The target is 4a-hydroxytetrahydrobiopterin dehydratase, an enzyme that helps to recycle the pterin cofactor of the aromatic amino acid hydroxylases; the sequence studied may be one domain of it.

Target sequence: MFVRFIVLLLVSFNQGFAKTCKLSEAELSQALPHLEAAGWALTETGDAIERIFTFSDSNEAFGFMTRCALKAESINHHPKWSNVYNRVAVTLTTHDVGGLSNLDLNMAVFMVELAG

The binder is an antibody Fv, whose heavy and light variable domains are called HC and LC and are numbered sequentially along each chain.

Starting binder sequence: VH: EVQLVESGGGLVQPGGSLRLSCAASGFTVSKIAMTWVRQAPGKGLEWVSVIYVYGGTYYADSVKGRFTISRHNSKNTLFLQMNSLRAEDTAVYYCARFNILRGMGVWGQGTTVTVSS VL: DIQMTQSPSSLSASVGDRVTITCRASQSVYERLNWYQQKPGKAPKLLIFAALDLATGAPSRFSGSGSGTDFTLTISSLQPEDFATYYCQQSKQSRSLTFGQGTKLEIK

This is the structural model for those sequences.
Amino acid sequence: MFVRFIVLLLVSFNQGFAKTCKLSEAELSQALPHLEAAGWALTETGDAIERIFTFSDSNEAFGFMTRCALKAESINHHPKWSNVYNRVAVTLTTHDVGGLSNLDLNMAVFMVELAG
Amino acid sequence: EVQLVESGGGLVQPGGSLRLSCAASGFTVSKIAMTWVRQAPGKGLEWVSVIYVYGGTYYADSVKGRFTISRHNSKNTLFLQMNSLRAEDTAVYYCARFNILRGMGVWGQGTTVTVSS
Amino acid sequence: DIQMTQSPSSLSASVGDRVTITCRASQSVYERLNWYQQKPGKAPKLLIFAALDLATGAPSRFSGSGSGTDFTLTISSLQPEDFATYYCQQSKQSRSLTFGQGTKLEIK
């Protein structure tokens, strides 16, 4: 459900795949309830989303990070993240636009899908 | 420096109405989720309602249809409108700043609502 | 709604004891479990968020563990100021945030 809703929102935003576009207040209003239902929280500054992913062990956490890194390289959009043992703390933001963009949503969907 | 102050509690008859206020300082109420939590005398904490930054208001089943959470951005204040009050609504009501990842990190000191004949 | 059940409902312990309190969810809440401390006549205070992370200002003797449905709050060496009631609370369901019934910790 989360993946399907966010993918539909990205399509409805008509953002063009080659360009990074800051999400409008209206676009955030549509996306954020679904992001929050999937465990993402808007930061207090309002310019990023964050989540913690927990795995069975450190190997699973590292595997998750490795696969996310491949995705990040393919779209040239990289998370701010850290790992302690079986936990990966992730922050998604788009520096170039000073807030959240379509690329942050793209990565958020991928990470949720991958973690299951 | 970050502070929440509830007001508007008091004694009210069953079937009556009351509006609670939660004045915020040190942060902007419209930029973060806000929640109400209550505690009946001698009982545990019970979540009442939440309002999210970009839309959604949600309520516990015990208050759904009777209570309305809202905020007034120019006053930096959260509200809880309580209608059709019942004896079981008697509690201390807390407002709190909420984040799905980080929990309820800042609480007010509470305001007491007593519903009694 | 996800029901949160704490064990025990109350306990007595001595200063210096290691104390554990458990919280069980009726379905998986992943890591979205918070712990609060409440002293009589006071507002609750966040101790642990995201199952494991110590909240700002919480003493390091408090720690959390668990994920999914079973969670534990541990006080490594009980202090007199730890006399309080402790609550778990889940944030997995963004539309229905539920608390456990509480665990009252009394110091012998």
């Amino acid at each position: 459900m989360f993946v399907r809703f966010i993918v539909l929102l990205l399509v409805s935003f008509n953002q063009g795949f080659a360009k990074t576009c800051k999400l409008s207040e209206a676009e955030l209003s549509q996306a954020l309830p679904h992001l929050e239902a999937a465990g993402w929280a808007l930061t207090e500054t309002g310019d990023a989303i964050e989540r913690i992913f927990t795995f069975s062990d450190s190997n699973e956490a590292f595997g998750f990070m490795t696969r996310c890194a491949l995705k990040a390289e393919s779209i040239n959009h990289h998370p701010k993240w850290s790992n302690v043992y079986n936990r990966v703390a992730v922050t998604l933001t788009t520096h170039d636009v000073g807030g959240l963009s379509n690329l942050d949503l793209n990565m958020a969907v991928f990470m949720v899908e991958l973690a299951g | 420096e970050v502070q929440l102050v509830e007001s508007g509690g008091g004694l009210v008859q069953p079937g009556g109405s009351l509006r609670l206020s939660c004045a915020a300082s040190g942060f902007t109420v419209s930029k973060i989720a806000m929640t109400w939590v209550r505690q009946a005398p001698g009982k545990g904490l019970e979540w009442v309602s939440v309002i999210y930054v970009y839309g959604g208001t949600y309520y516990a089943d015990s208050v759904k249809g009777r209570f309305t959470i809202s905020r007034h951005n120019s006053k930096n204040t959260l509200f809880l409108q309580m209608n059709s009050l019942r004896a079981e609504d008697t509690a201390v009501y807390y407002c709190a700043r909420f984040n799905i990842l980080r929990g309820m990190g800042v609480w007010g000191q509470g305001t007491t609502v007593t519903v009694s004949s | 709604d996800i029901q949160m059940t704490q064990s025990p409902s109350s306990l007595s312990a001595s200063v210096g004891d290691r104390v554990t309190i458990t919280c069980r969810a009726s379905q998986s809440v992943y890591e979205r479990l918070n712990w609060y401390q409440q002293k009589p006549g006071k507002a609750p205070k966040l101790l642990i968020f995201a199952a494991l992370d110590l909240a700002t200002g919480a003493p390091s003797r408090f720690s959390g563990s668990g994920s999914g449905t079973d969670f534990t709050l541990t006080i490594s060496s009980l202090q007199p100021e730890d006399f309080a009631t402790y609550y778990c609370q889940q944030s997995k369901q963004s539309r229905s945030l539920t608390f456990g019934q509480g665990t009252k910790l009394e110091i012998k």

The site combines a helical face, including target Glu25, Leu28, Ser29, Leu32 and Glu36, with strand residues Glu50, Arg51, Ile52, Thr54 and Arg87 and a loop running through Gly39, Ala41, Leu42 and Glu44. It therefore offers greasy patches, several acidic side chains and two arginines. In the starting model, HC covers the helices and the acidic residues, while LC lies mostly against the strands. All structures and binding outcomes described here are calculated; none has been measured. Each mutant is compared with the running best, which at first is the starting design.

The first mutant is HC p.Ile32Thr + HC p.Tyr54Arg + LC p.Ala50Val. HC Ile32 packs against target Glu44, HC Tyr54 covers target Leu28, Ser29 and Leu32, and the backbone of LC Ala50 hydrogen-bonds to target Arg87. Predicted affinity decreases greatly, and the running best is unchanged. The model does not settle on a binding pose, so the new contacts are unknown. Replacing an aromatic ring with a charged side chain over a greasy patch is a plausible contributor, but the three mutations cannot be separated.

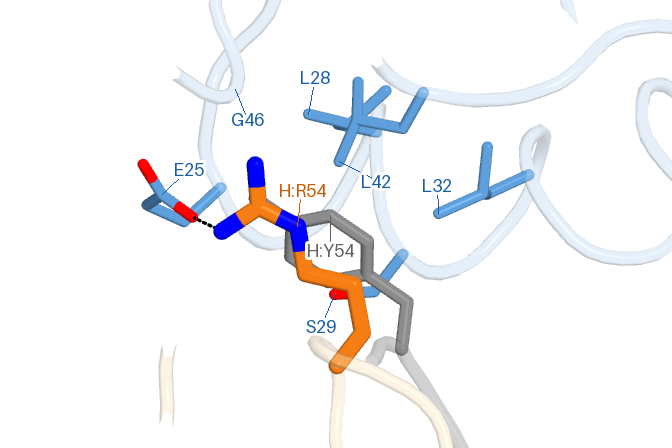
Close-up of HC p.Tyr54Arg, with the old side chain in gray, the new one in orange and target Glu25, Leu28, Ser29, Leu32, Leu42 and Gly46 in blue. Only one of the repeated predictions is pictured each time, with dashes for its possible hydrogen bonds; the description keeps to bonds found in a majority of the models.

The next mutant carries LC p.Arg95Ser, which changes a CDR-L3 residue with no lasting contact to the target. The mutant is predicted to bind about as well as the running best, which stays in place. Serine makes no lasting contact either, which is consistent with the small effect of removing a positive charge here.

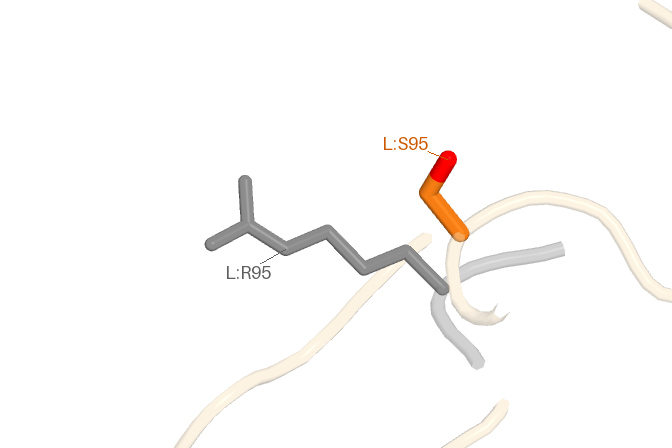
Close-up of LC p.Arg95Ser, where no target residue is close enough to be drawn.

HC p.Arg102His alters CDR-H3, where the arginine forms a salt bridge with target Glu50. The mutant is predicted to bind worse and is not carried forward. No reliable pose emerges for the histidine. Being shorter and mostly uncharged at neutral pH, it probably makes a poorer partner for the glutamate.

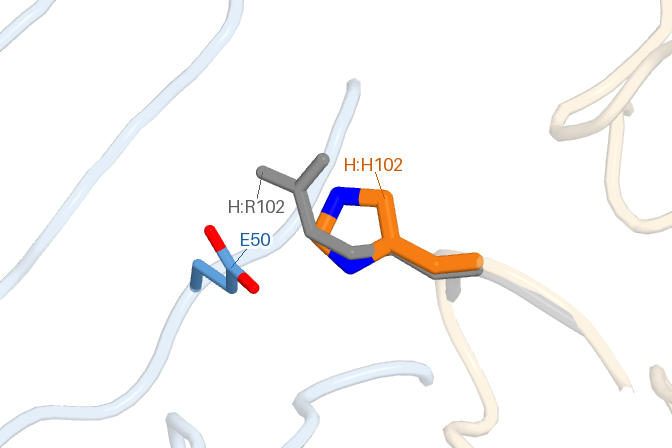
Close-up of HC p.Arg102His laid onto the earlier design's pose, with target Glu50 drawn.

In HC p.Thr57Ile, the mutation lies in CDR-H2, at a threonine that does not itself make a stable contact with the target. The modelled interface improves, and p.Thr57Ile enters the running best. Isoleucine does not touch the target either, but nearby HC Tyr54 now also packs against target Leu42. Any benefit is therefore likely to be indirect, and the contacts do not show how it arises.

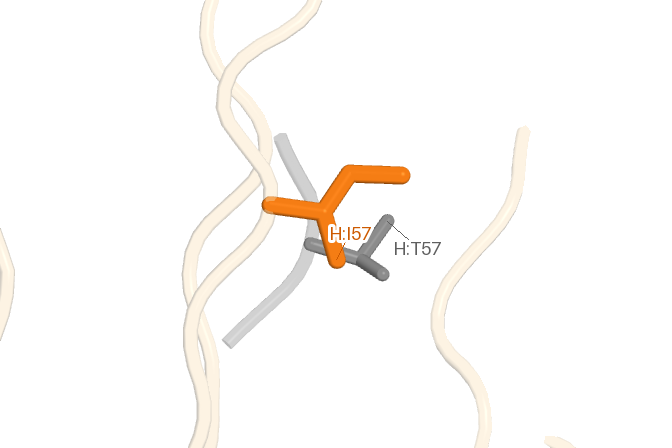
Close-up of HC p.Thr57Ile, where no target residue is close enough to be drawn.

LC p.Glu31Ala concerns CDR-L1. The glutamate packs against target Ile52 and hydrogen-bonds to target Thr54. There is a large predicted loss, so the running best keeps Glu31. The mutant has no dependable pose. Alanine cannot make a side-chain hydrogen bond, which may explain part of the loss while LC Arg32 is still its neighbour.

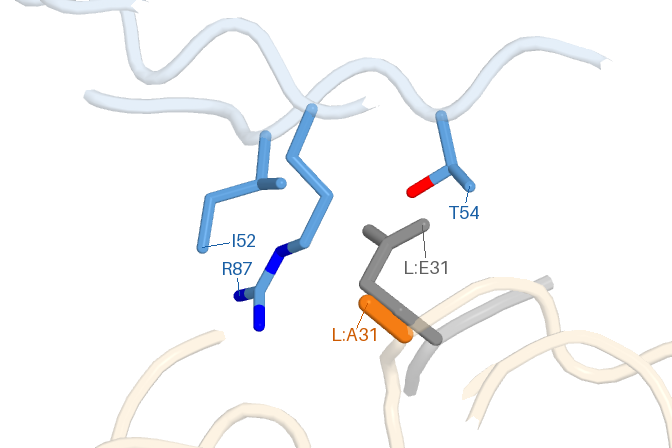
Close-up of LC p.Glu31Ala, with target Ile52, Thr54 and Arg87 drawn.

The same glutamate, with the same contacts to target Ile52 and Thr54, is changed more conservatively in LC p.Glu31Asp. Again the mutant is predicted to bind much worse, and the mutation is dropped. Its pose is also unresolved. Aspartate keeps the negative charge but is shorter, so side-chain length probably matters here as well as charge.

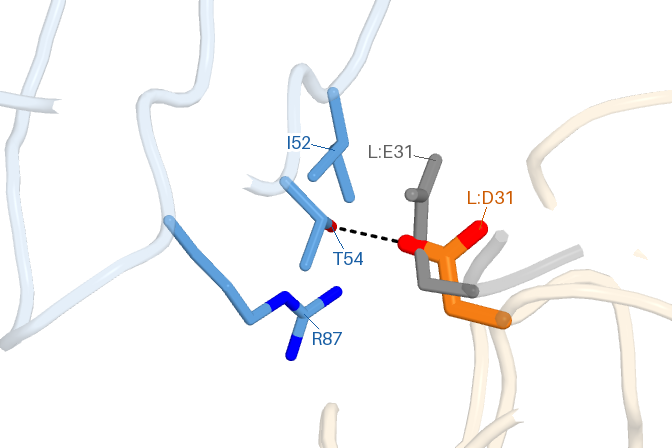
Close-up of LC p.Glu31Asp, with target Ile52, Thr54 and Arg87 drawn.

HC p.Tyr54Asn + HC p.Leu101Thr + LC p.Arg32Leu changes three contact residues. HC Tyr54 packs against target Glu25, Leu28, Ser29, Leu32 and Leu42; HC Leu101 packs against target Glu50 and Ile52; and LC Arg32 packs against target Gly39 while sitting near the like-charged target Arg51. The modelled interface deteriorates severely, leaving the running best as it was. No trustworthy pose is available to show what replaces these contacts. The two HC mutations both swap greasy bulk for smaller, polar side chains, a likely weakness, although no single mutation can be held responsible.

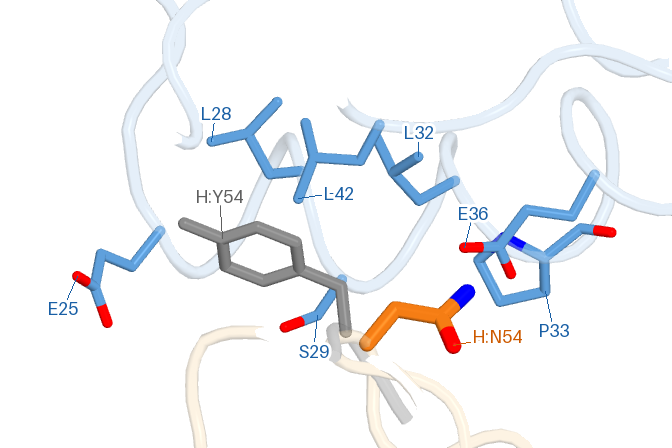
Close-up of HC p.Tyr54Asn laid onto the earlier design's pose, with target Glu25, Leu28, Ser29, Leu32, Pro33, Glu36 and Leu42 drawn.

LC p.Tyr30Asp replaces an aromatic residue of CDR-L1 that has no lasting contact with the target. Predicted affinity increases, and p.Tyr30Asp joins HC p.Thr57Ile in the running best. The aspartate also stays clear of the target, so the contacts offer no explanation for the gain.

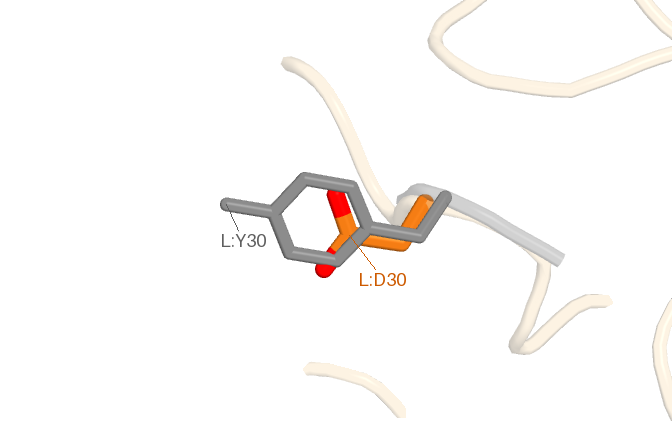
Close-up of LC p.Tyr30Asp, where no target residue is close enough to be drawn.

LC p.Gln93Glu introduces a negative charge into CDR-L3, at a glutamine that does not contact the target stably. Predicted affinity decreases, and glutamine is retained. Glutamate gains no contact of its own. The change in charge is the obvious difference, but nothing in the modelled contacts shows why it should be harmful.

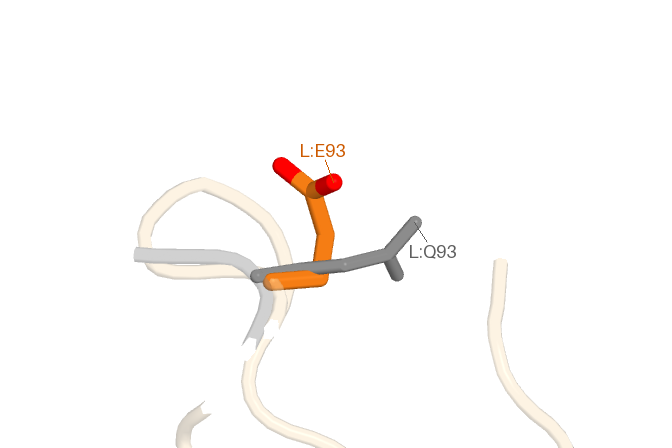
Close-up of LC p.Gln93Glu, where no target residue is close enough to be drawn.

LC p.Arg32Asn + LC p.Ser94Tyr + LC p.Arg95Lys spans two light-chain loops. Before the change, LC Arg32 sits near the like-charged target Arg51, LC Ser94 packs against target Glu36, and LC Arg95 makes only marginal contact with target Pro33 and Ala37. The mutant is predicted to bind worse than the running best, which is kept. Tyr94 reaches target Ala37 as well as Glu36, whereas Asn32 and Lys95 make no stable contact. On HC, Tyr54 packs against target Ser29 and Arg102 against target Glu50. These added contacts do not account for the loss, and the mutations cannot be judged separately.

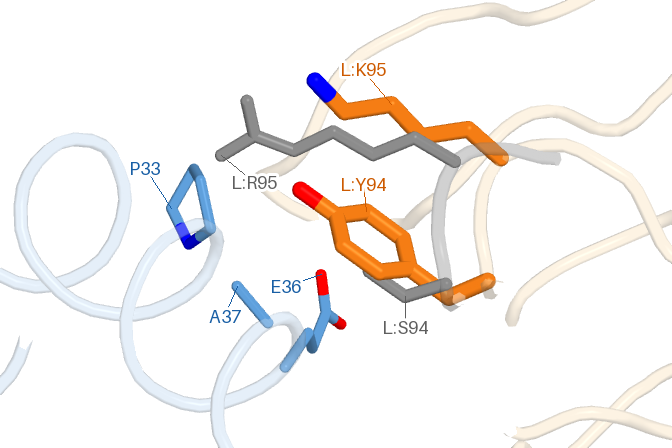
Close-up of LC p.Ser94Tyr and LC p.Arg95Lys, with target Pro33, Glu36 and Ala37 drawn.

HC p.Ala33Pro places a proline in CDR-H1, at a position without a steady contact to the target. The prediction is essentially level with the running best, and the mutation is not adopted. Pro33 does not touch the target, but the hydrogen bond from the HC Asn99 side chain to the backbone of target Leu42 disappears. That bond therefore seems to contribute little by itself, or its loss is offset elsewhere.

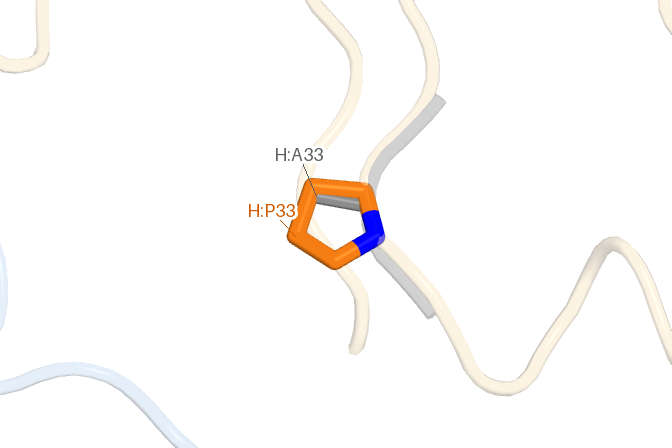
Close-up of HC p.Ala33Pro, where no target residue is close enough to be drawn.

HC p.Ala33Pro + LC p.Glu31Ala + LC p.Arg32Tyr combines two mutations already seen with a new one. HC Ala33 lacks a target contact, LC Glu31 packs against target Ile52 and hydrogen-bonds to target Thr54, and LC Arg32 lies near target Arg51. The mutant is predicted to bind better, and all three mutations enter the running best. Ala31 still packs against target Ile52. The Tyr32 side chain packs against target Gly39 and Ile52 and hydrogen-bonds to the backbone of both. Elsewhere, HC Ile100 and HC Leu101 reach target Ala41, and LC Ser67 packs against target Thr54. Because p.Ala33Pro alone changes little and p.Glu31Ala alone is harmful in an earlier background, Tyr32 is the likeliest source of the gain, probably by replacing a like charge with an aromatic ring; it is not tested alone.

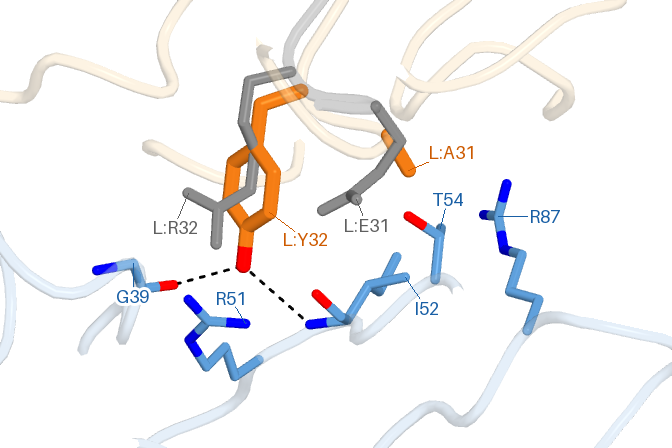
Close-up of LC p.Arg32Tyr and LC p.Glu31Ala, with target Gly39, Arg51, Ile52, Thr54 and Arg87 drawn.

HC p.Ile32His returns to CDR-H1, where the isoleucine packs against target Glu44. Predicted affinity is practically unchanged, and isoleucine remains in the running best. Histidine packs against the same glutamate, and this preserved contact probably explains the similar result.

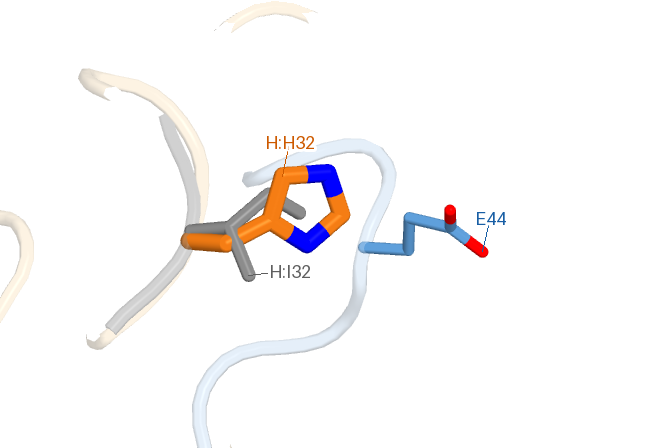
Close-up of HC p.Ile32His, with target Glu44 drawn.

LC p.Ser94Arg changes a CDR-L3 serine that packs against target Glu36 and whose side chain hydrogen-bonds to the backbone of target Glu36 and Ala37. The result is a predicted loss, and serine stays. Arg94 forms a salt bridge with target Glu36 and packs against target Pro33, Glu36 and Ala37, while HC Tyr54 gains a hydrogen bond to target Glu25. However, HC Tyr52 loses its packing on target Glu36, and HC Ile100 and Leu101 lose theirs on target Ala41. The larger side chain probably disturbs its surroundings by more than its new salt bridge repays.

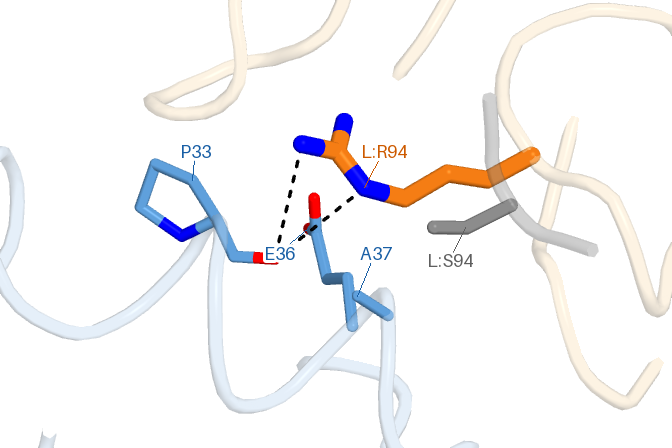
Close-up of LC p.Ser94Arg, with target Pro33, Glu36 and Ala37 drawn.

HC p.Ile100Gly removes a CDR-H3 side chain that packs against target Glu36 and Ala41. The modelled interface deteriorates, and the mutation is set aside. Gly100 keeps only a glancing contact with target Ala41. Also lost are the packing of HC Leu101 on target Ala41 and of LC Ser67 on target Thr54, and the LC Ser94 hydrogen bond to the backbone of target Glu36. Glycine has no side chain to fill the space, which is the likely reason.

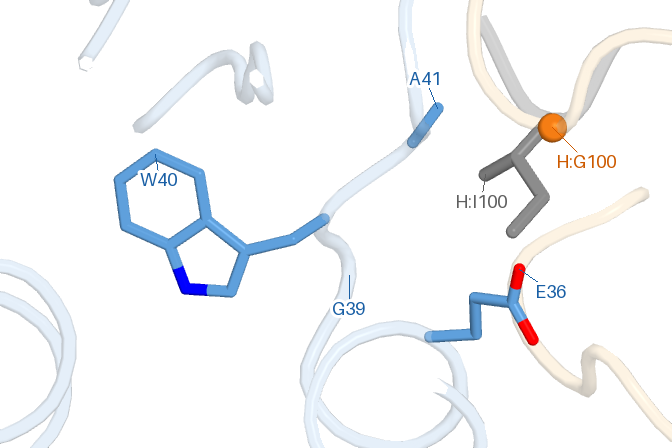
Close-up of HC p.Ile100Gly, with target Glu36, Gly39, Trp40 and Ala41 drawn.

HC p.Ile100Leu alters the same isoleucine, again starting from its packing on target Glu36 and Ala41. The mutant is predicted to perform about equally well, so the running best does not change. Leu100 keeps both contacts and adds target Gly39, while LC Ser94 loses its hydrogen bond to the backbone of target Glu36. The similar size and greasiness of the two side chains probably account for the near equivalence.

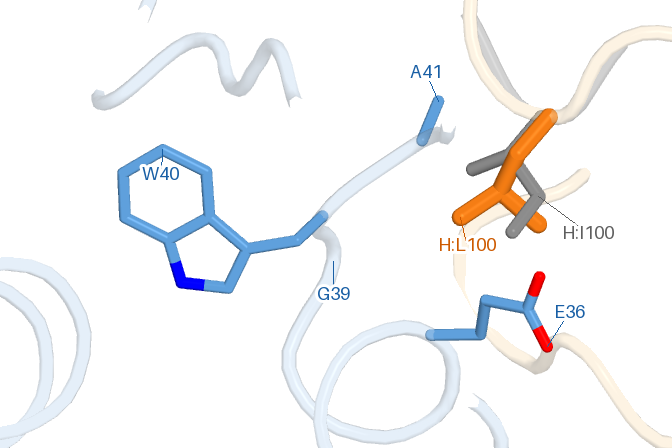
Close-up of HC p.Ile100Leu, with target Glu36, Gly39, Trp40 and Ala41 drawn.

HC p.Tyr54Ser + HC p.Leu101Tyr + LC p.Ala50Gln alters three contact positions. HC Tyr54 packs against target Glu25, Leu28, Ser29, Leu32 and Leu42; HC Leu101 packs against target Ala41, Glu50 and Ile52; and the LC Ala50 backbone hydrogen-bonds to target Arg87. Predicted affinity falls sharply, and none of the mutations is kept. Ser54 packs only against target Leu32 and Pro33, with a hydrogen bond to target Glu36. Tyr101 exchanges target Ala41 for Arg51 while keeping Glu50 and Ile52. Gln50 retains the backbone hydrogen bond and adds packing on target Ile52. Around them, HC Val53 shifts from target Leu42 to Leu32, HC Ile100 from Ala41 to Gly39, and LC Tyr32 loses Gly39. The smaller side chain at HC 54 is a likely contributor, but its share cannot be isolated.

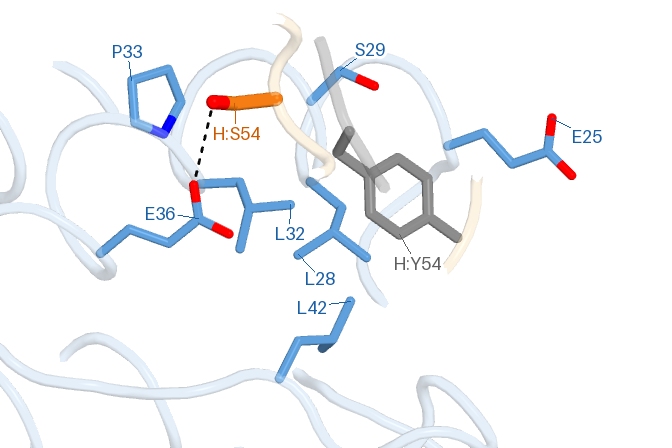
Close-up of HC p.Tyr54Ser, with target Glu25, Leu28, Ser29, Leu32, Pro33, Glu36 and Leu42 drawn.

The overall best is thus the design carrying HC p.Ala33Pro + HC p.Thr57Ile + LC p.Tyr30Asp + LC p.Glu31Ala + LC p.Arg32Tyr. It is predicted to bind far better than the starting design.

Final binder sequence: VH: EVQLVESGGGLVQPGGSLRLSCAASGFTVSKIPMTWVRQAPGKGLEWVSVIYVYGGIYYADSVKGRFTISRHNSKNTLFLQMNSLRAEDTAVYYCARFNILRGMGVWGQGTTVTVSS VL: DIQMTQSPSSLSASVGDRVTITCRASQSVDAYLNWYQQKPGKAPKLLIFAALDLATGAPSRFSGSGSGTDFTLTISSLQPEDFATYYCQQSKQSRSLTFGQGTKLEIK

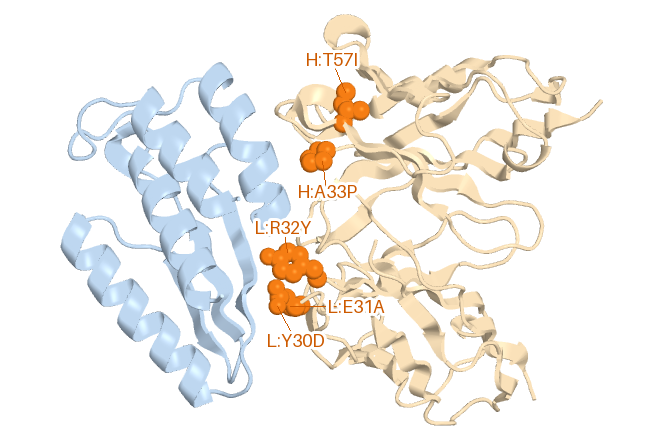
The whole final complex, with the target in pale blue, the binder in pale orange and the side chains that differ from the start as orange spheres.

For this target, the predictions favor a greasy, aromatic centre on HC flanked by matched charges. HC 54 appears to need tyrosine over the helices and Leu42 of the target: arginine, asparagine and serine all accompany large losses, though always alongside other mutations. HC 100 favors a branched aliphatic side chain, either isoleucine or leucine, and not glycine. HC Leu101 covers target Ile52, but its replacements are tested only in combinations. HC Arg102 suits target Glu50 better than histidine does. HC Arg97 pairs with target Glu44 and is untested, while HC 32 accepts isoleucine or histidine beside that same glutamate.

On LC, tyrosine at 32 looks preferable to an arginine facing target Arg51, and alanine at 31 is acceptable in its company. With Arg32 present, glutamate at 31 is favored over alanine or aspartate. At LC 94, a small serine is favored over arginine; tyrosine there is tested only in a losing combination. LC Asp53 offers target Arg87 a salt bridge and is best left alone until tested. Isoleucine at HC 57 and aspartate at LC 30 are favored without touching the target, whereas glutamate at LC 93 is not, and the contacts explain none of these three preferences. What to avoid, then, is trimming the greasy HC contacts, placing positive charge near target Arg51, or assuming that a new salt bridge will repay the packing it disturbs.